Mutating a nanobody against a Sphingobacteriaceae response regulator

The target is a response regulator from Sphingobacteriaceae.

Target sequence: MAKRILILDDDKDILYFCSIISEELGLEVETSNTTEDIVSQVQAKSPDIILLDNWMPGPGGLKSIALLKGDVRFKHIPIIFFSANNDFDKIAQNSQADVYLKKPFDVTELEQVILKQLNL

Starting nanobody, numbered sequentially along the chain: QVQLVESGGGSVQAGGSLRLSCAASGKTFFSGAVGWFRQAPGKEREGVAALLVRFGATYYADSVKGRFTVSLDNAKNTVYLQMNSLKPEDTALYYCAAGEEITYPGLRPESYDYWGQGTQVTVSA

Computed backbone of the complex, before any changes:
């Protein structure tokens, strides 16, 4: 079965771009524009990896990471977290994400991180 | 109507650096993709670097990765290409391009709506 990625970002163009990149890697894609009820979303969508932007409506990226990593059912799902330059060190110190991508980043870096986290 | 004007081209010795600029005129917002392309005599136009503005992601051709950096200065509404460690094979006419939507894969000329006239870069051995 193909691996599944869940992409969370409130910008439709970013969701589309990340979806195209992910499909090119052979992944099934789920998208969401909110972190509301993130645990329920993950249970329903059953992703193998999550891409998460920090700037979103609702509880935000950091709280979403904490909720997922605190849940025994989902704590093993890799989370790639995007962060702006100014907050990078603070976010890295306070986050349980598996990978942090500091903006601006090379698109091939994103592809390589996804493949590495999925062992592909 | 968007017009893109490149500047900063010129002649330089191998190992040198140049900074290309691309200024936009008109009301078009740099909100999708901006990119740099180049064409050497007798060759097809190739993508060099691109920036996906809202996402903050960059593409680079393998031949320039680590040497070239694309960036955007919002205050000046200007896109830059910083070119370091230049080689004779970098000699080409360099074009700035812009697309209103995020383009995939970012270095395909067909995905860009607006183009500049180009600025010449010549790198001597």
């Amino acid at each position: 079965m193909a691996k599944r990625i869940l992409i969370l970002d409130d910008d439709k163009d970013i969701l589309y771009f990340c979806s195209i990149i992910s499909e090119e890697l052979g992944l099934e894609v789920e998208t969401s524009n909110t972190t509301e009820d993130i645990v329920s979303q993950v249970q329903a969508k059953s992703p193998d990896i999550i891409l998460l932007d920090n700037w979103m409506p609702g509880p935000g990226g950091l709280k979403s990471i904490a909720l997922l990593k605190g849940d025994v059912r989902f704590k093993h799902i890799p989370i790639i977290f995007f962060s702006a330059n100014n907050d990078f060190d603070k976010i890295a110190q306070n986050s349980q994400a598996d990978v942090y991508l500091k903006k601006p980043f090379d698109v091939t870096e994103l592809e390589q991180v996804i493949l590495k986290q999925l062992n592909l | 109507q968007v017009q893109l004007v490149e500047s900063g081209g010129g002649s330089v010795q191998a190992g040198g650096s140049l900074r290309l600029s691309c200024a936009a005129s008109g009301k078009t917002f740099f909100s999708g993709a901006v990119g740099w392309f180049r064409q050497a005599p007798g060759k097809e136009r190739e993508g060099v670097a691109a920036l996906l503005v809202r996402f903050g992601a960059t593409y680079y051709a393998d031949s320039v990765k680590g040497r070239f950096t694309v960036s955007l200065d919002n205050a000046k509404n200007t896109v830059y290409l910083q070119m370091n460690s230049l080689k004779p094979e970098d000699t080409a006419l360099y074009y700035c391009a812009a697309g209103e939507e995020i383009t995939y894969p970012g270095l395909r000329p067909e995905s860009y709506d607006y183009w500049g006239q180009g600025t010449q870069v010549t790198v001597s051995a």

Every structure and binding effect described here comes from computational prediction rather than from measurement.

Round 1 tries F55P in the nanobody's CDR2 loop, which is predicted to diminish binding. Phe55 starts out among the target's Ile14, Phe17, Cys18, Phe82, Phe105 and Leu110, whereas the proline variant cannot be placed reliably. Proline probably covers too little of this hydrophobic surface, and it may also distort the loop. The starting design remains the running best.

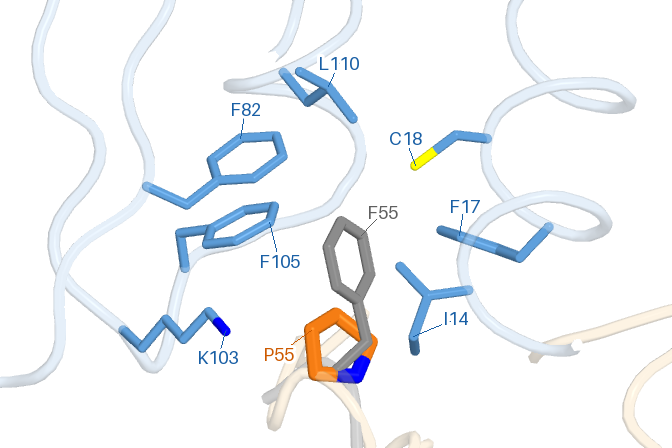
F55P is overlaid on the earlier pose near target Ile14, Phe17 and Phe105, with the old side chain gray, the new one orange and target residues blue. The close-ups each come from a single predicted structure, whose polar contacts are dashed; the text goes by what most predictions agree on, which may be fewer bonds.

Round 2 makes L107K in CDR3, and predicted binding is stronger. Neither leucine nor lysine holds a steady contact with the target, so no direct interaction explains the gain. Elsewhere, binder Phe55, Tyr59 and Ile102 pick up target Asp13, Thr108 and Tyr16 respectively, while Phe55 leaves target Cys18, Phe82 and Phe105. A positive charge may simply suit this acidic surface. L107K is carried forward.

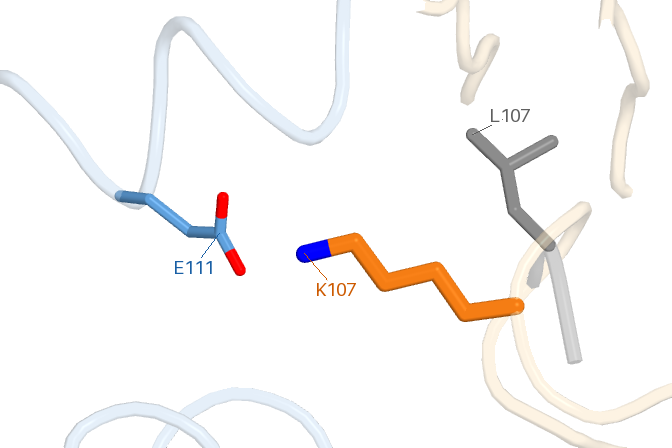
L107K is shown near target Glu111, with the old binder laid onto the new pose.

Round 3 combines F55Y with P105I in CDR3, giving a far poorer predicted binder. In the running best, Phe55 lies against target Asp13 and Ile14, and binder Pro105 against target Phe17 and Val107. The variant has no dependable pose. The added hydroxyl may fit badly, or CDR3 may need proline's rigidity, but the effects cannot be separated.

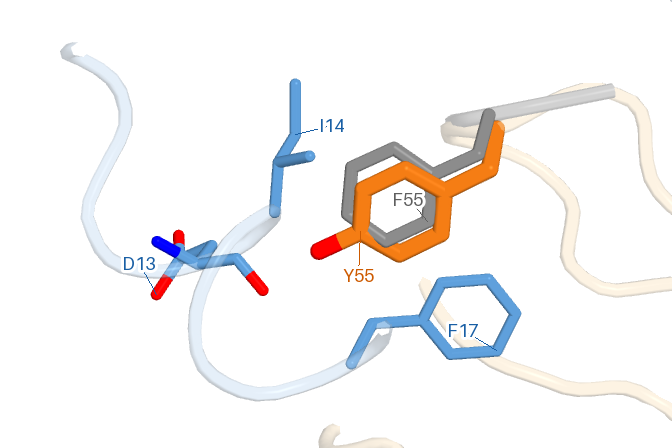
F55Y is overlaid on the earlier pose beside target Asp13, Ile14 and Phe17.

Round 4 pairs G56E and T58Y in CDR2, which together are predicted to boost binding greatly. Gly56 only grazes target Pro104 and Phe105, whereas Glu56 rests on target Ile14 and forms a backbone hydrogen bond with Phe105, despite lying near the like-charged target Asp11. Tyr58 keeps threonine's backbone hydrogen bonds to target Phe105 and Val107 and adds packing against Pro104, Phe105 and Asp106.

Binder Ile102 also gains a backbone hydrogen bond to target Tyr16, while the losses include the salt bridge from binder Arg54 to target Asp11. A closer fit along the target loop plausibly outweighs these costs, although neither mutation can be credited alone. Both join the running best.

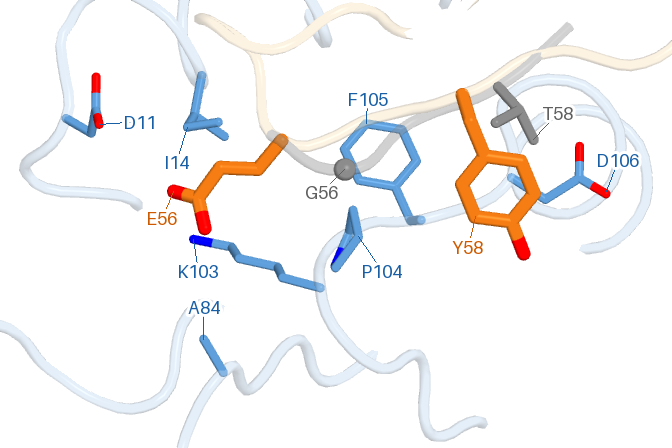
G56E and T58Y are shown with target Asp11, Ile14, Pro104, Phe105 and Asp106.

Round 5 tests Y58K, and predicted binding is much weaker. No trustworthy pose emerges for the variant. A flexible, charged lysine is probably a poor substitute for a flat ring lying against target Pro104, Phe105 and Asp106.

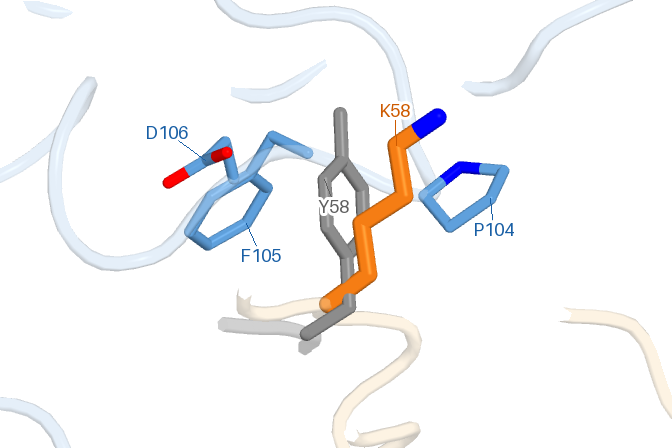
Y58K is shown beside target Pro104, Phe105 and Asp106.

Round 6 introduces A57L in CDR2 and P105V in CDR3, a pair predicted to be very harmful. Binder Ala57 sits against target Phe17 and Phe105, and binder Pro105 against target Phe17 and Val107. The variant's placement is too uncertain to assign new contacts. Leucine may crowd a space suited to alanine, or valine may change the shape of CDR3.

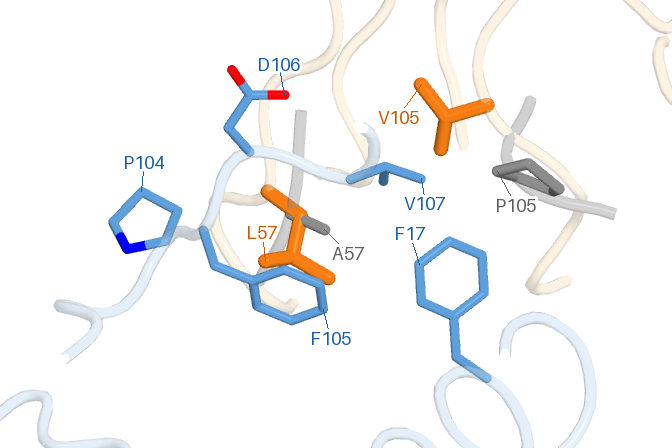
A57L and P105V are overlaid on the earlier pose near target Phe17, Phe105 and Val107.

Round 7 makes F55D, which is predicted to diminish binding sharply. Phe55 now contacts target Asp13 and Phe17, and the aspartate variant finds no convincing pose. The mutation removes a ring and puts a negative charge near an acidic residue. Since proline also fares poorly here, lost aromatic packing is a likely shared cause.

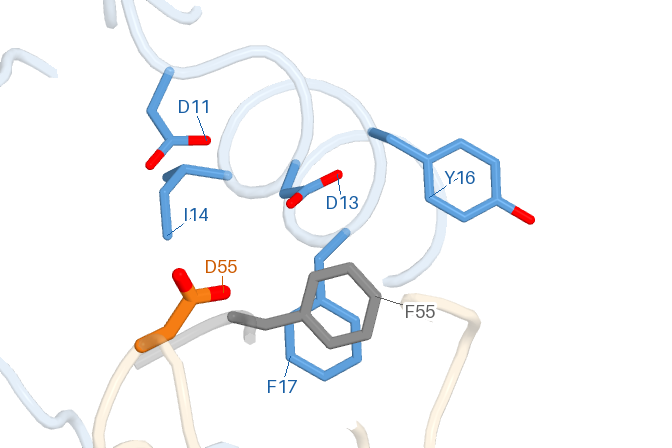
F55D is overlaid on the earlier pose near target Asp11, Asp13 and Phe17.

Round 8 tries L52V in CDR2, and the result is a poorer predicted binder. Valine touches target Phe17 just as leucine does, but the neighboring contacts shift. Binder Arg54 regains its salt bridge to target Asp11, while binder Glu56 loses target Ile14 and Tyr58 loses its packing on target Phe105. The shorter side chain may support CDR2 less well against the target.

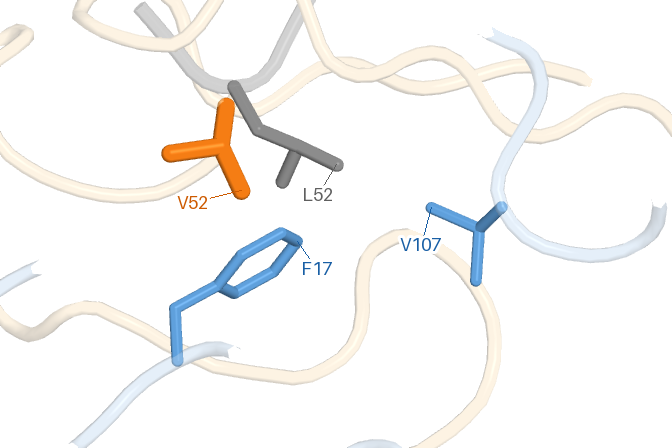
L52V is shown with target Phe17 and Val107.

Round 9 combines Y58R and K107H, and the variant is far inferior by the score. Arg58 preserves the backbone hydrogen bonds but packs only against target Pro104, giving up tyrosine's packing on Phe105 and Asp106. Binder Lys107 brushes target Glu111, whereas His107 has no lasting contact. Reduced packing and the loss of charge at binder position 107 could each contribute.

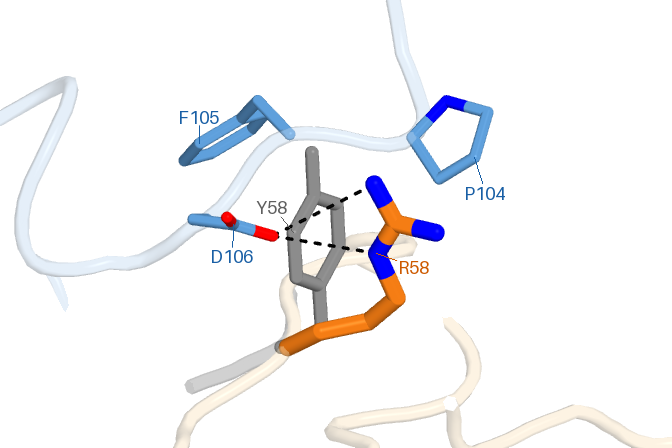
Y58R is shown against target Pro104, Phe105 and Asp106.

Round 10 tests Y58G, and predicted binding is far weaker. The variant cannot be positioned with confidence. Glycine could in principle make the same backbone hydrogen bonds, but it offers no side chain to the target loop and probably loosens CDR2.

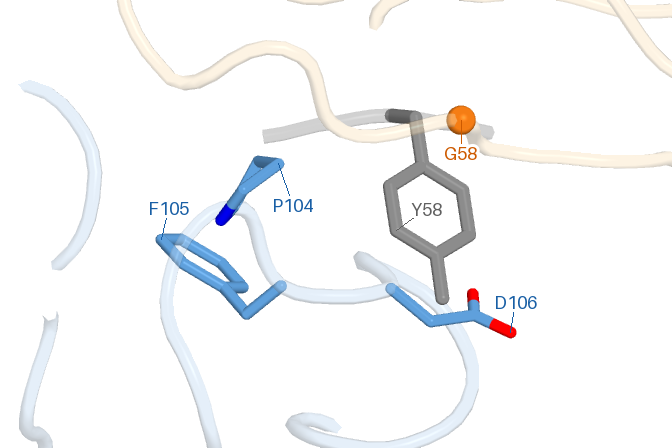
Y58G is overlaid on the earlier pose beside target Pro104, Phe105 and Asp106.

Round 11 tries Y58W, which is predicted to be harmful, though less so than lysine or glycine. Tryptophan retains the backbone hydrogen bonds and the packing on target Pro104 and Asp106, but no longer packs against Phe105. An aromatic ring seems to preserve much of the fit, with tyrosine's size matching the site more closely.

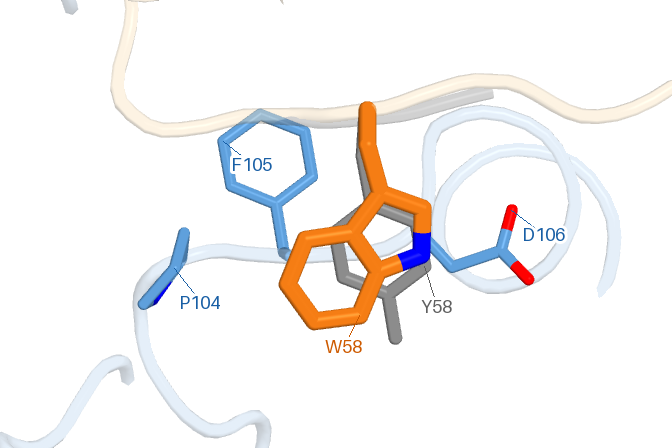
Y58W is shown with target Pro104, Phe105 and Asp106.

Round 12 pairs F55V with A57Y, producing a much poorer predicted binder. Both original residues lean on target Phe17, with Phe55 also reaching target Asp13 and Ala57 reaching target Phe105. The variant yields no reliable pose. Valine may leave a gap and tyrosine may cause crowding, and either could account for the loss.

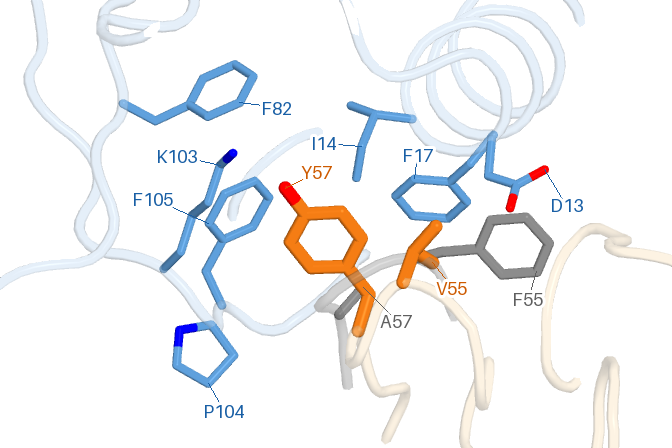
F55V and A57Y are shown near target Asp13, Ile14, Phe17 and Phe105.

Round 13 makes R54I in CDR2 and Y104W in CDR3, which are predicted to diminish binding greatly. Ile54 still touches target Asp13 but cannot form arginine's salt bridge. Binder Trp104 keeps contact with target Glu24 and adds Ile20 and Ile21, yet loses tyrosine's hydrogen bond to target Glu111. The bond from binder Ile102 to target Tyr16 also disappears. The extra hydrophobic contact apparently fails to repay these polar losses.

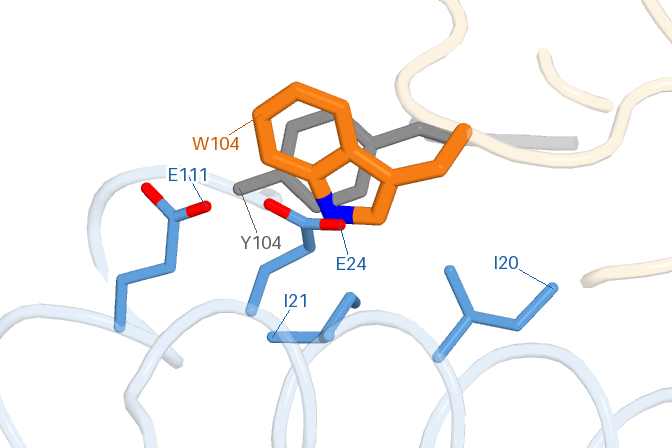
Y104W is shown with target Ile20, Ile21, Glu24 and Glu111.

Round 14 tests Y58R alone, and it is far inferior by the score. This time no credible pose is found. Arginine is therefore enough to cause a large predicted loss without K107H, probably because it cannot reproduce tyrosine's packing on the target loop.

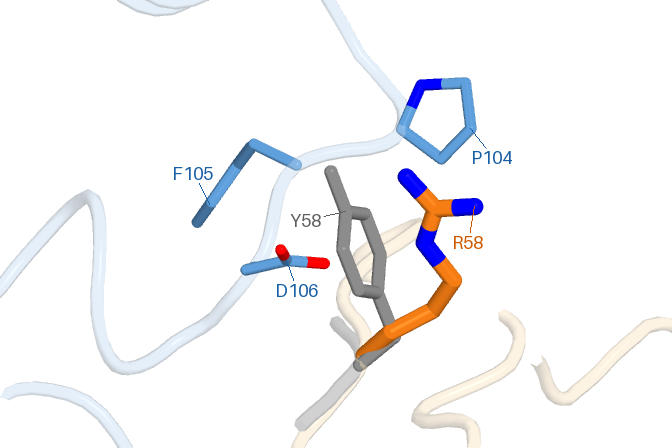
Y58R is shown beside target Pro104, Phe105 and Asp106.

Round 15 tries L52Y, which is predicted to be helpful. Tyrosine keeps leucine's contact with target Phe17 and extends to target Val107, while binder Ile102 gains packing on target Ile20. Taken with the valine result, this suggests that the position benefits from a side chain long enough to span Phe17 and Val107. L52Y enters the running best.

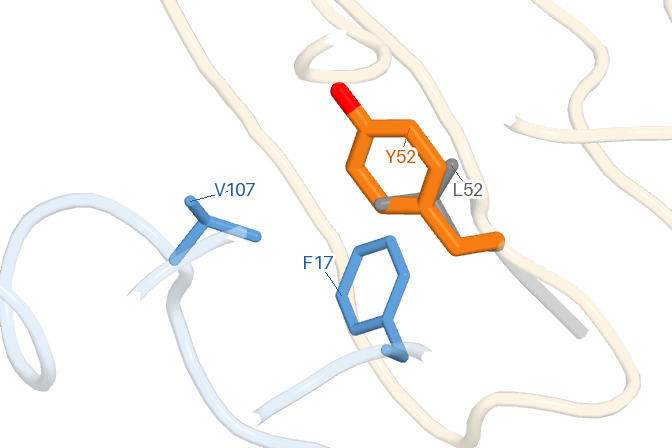
L52Y is shown with target Phe17 and Val107.

Round 16 makes R54N, and predicted binding is weaker. Arg54 lies against target Asp13 and forms a salt bridge with it, whereas the shorter, neutral asparagine only skims target Asp13 and Ile14. Binder Glu56 gains a contact with target Lys103, but that seems insufficient to replace the charge pair. Arg54 stays.

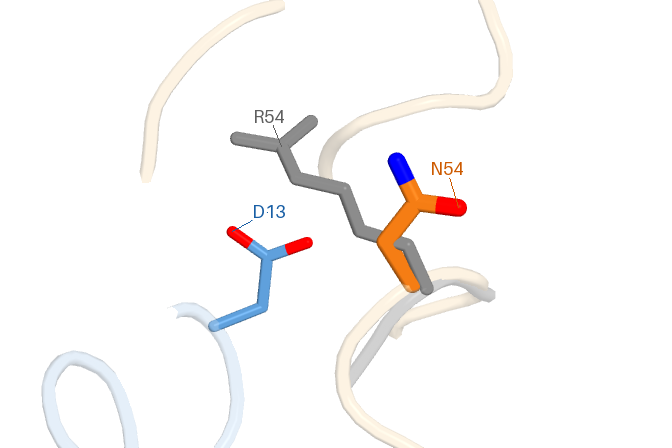
R54N is shown beside target Asp13.

The overall best design comes from round 15 and carries L52Y, G56E, T58Y and L107K. It is a far better predicted binder than the start, and its interface is modelled with confidence.

Final sequence: QVQLVESGGGSVQAGGSLRLSCAASGKTFFSGAVGWFRQAPGKEREGVAALYVRFEAYYYADSVKGRFTVSLDNAKNTVYLQMNSLKPEDTALYYCAAGEEITYPGKRPESYDYWGQGTQVTVSA

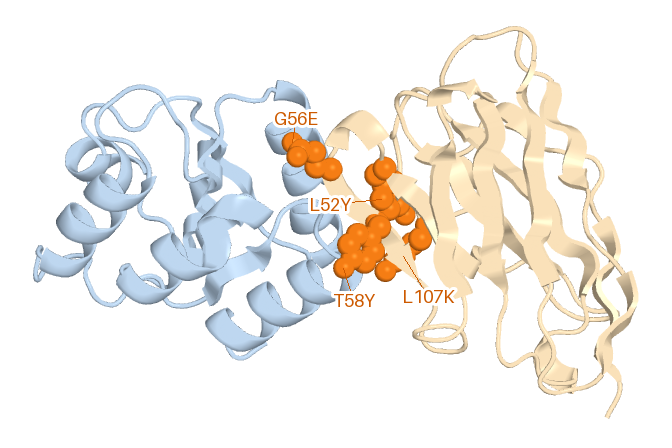
The whole final complex is shown with the target pale blue, the binder pale orange and the side chains changed by L52Y, G56E, T58Y and L107K as orange spheres.

For this target, the predictions favor a CDR2 whose backbone, at positions 56 and 58, hydrogen bonds to target Phe105 and Val107. Tyrosine is the preferred side chain at 58, where it covers target Pro104, Phe105 and Asp106. Glu56 accompanies it, although its separate value is untested. Around target Phe17, the favored binder residues are aromatic Tyr52 and Phe55, small Ala57 and hydrophobic Ile102.

The predictions also favor positive charges facing the target's acidic residues. In the final model, binder Arg54, Lys65, Lys107 and Arg108 form salt bridges with target Asp13, Asp106, Glu111 and Glu24 respectively. Charge does not appear to substitute for packing, however, since lysine and arginine are strongly disfavored at binder position 58.

Other binder changes to avoid are glycine or tryptophan at 58, valine at 52, proline or aspartate at 55, and loss of the charge at 54. Enlarging binder Ala57 or replacing binder Pro105 or Tyr104 also looks risky, though that evidence comes only from paired mutations.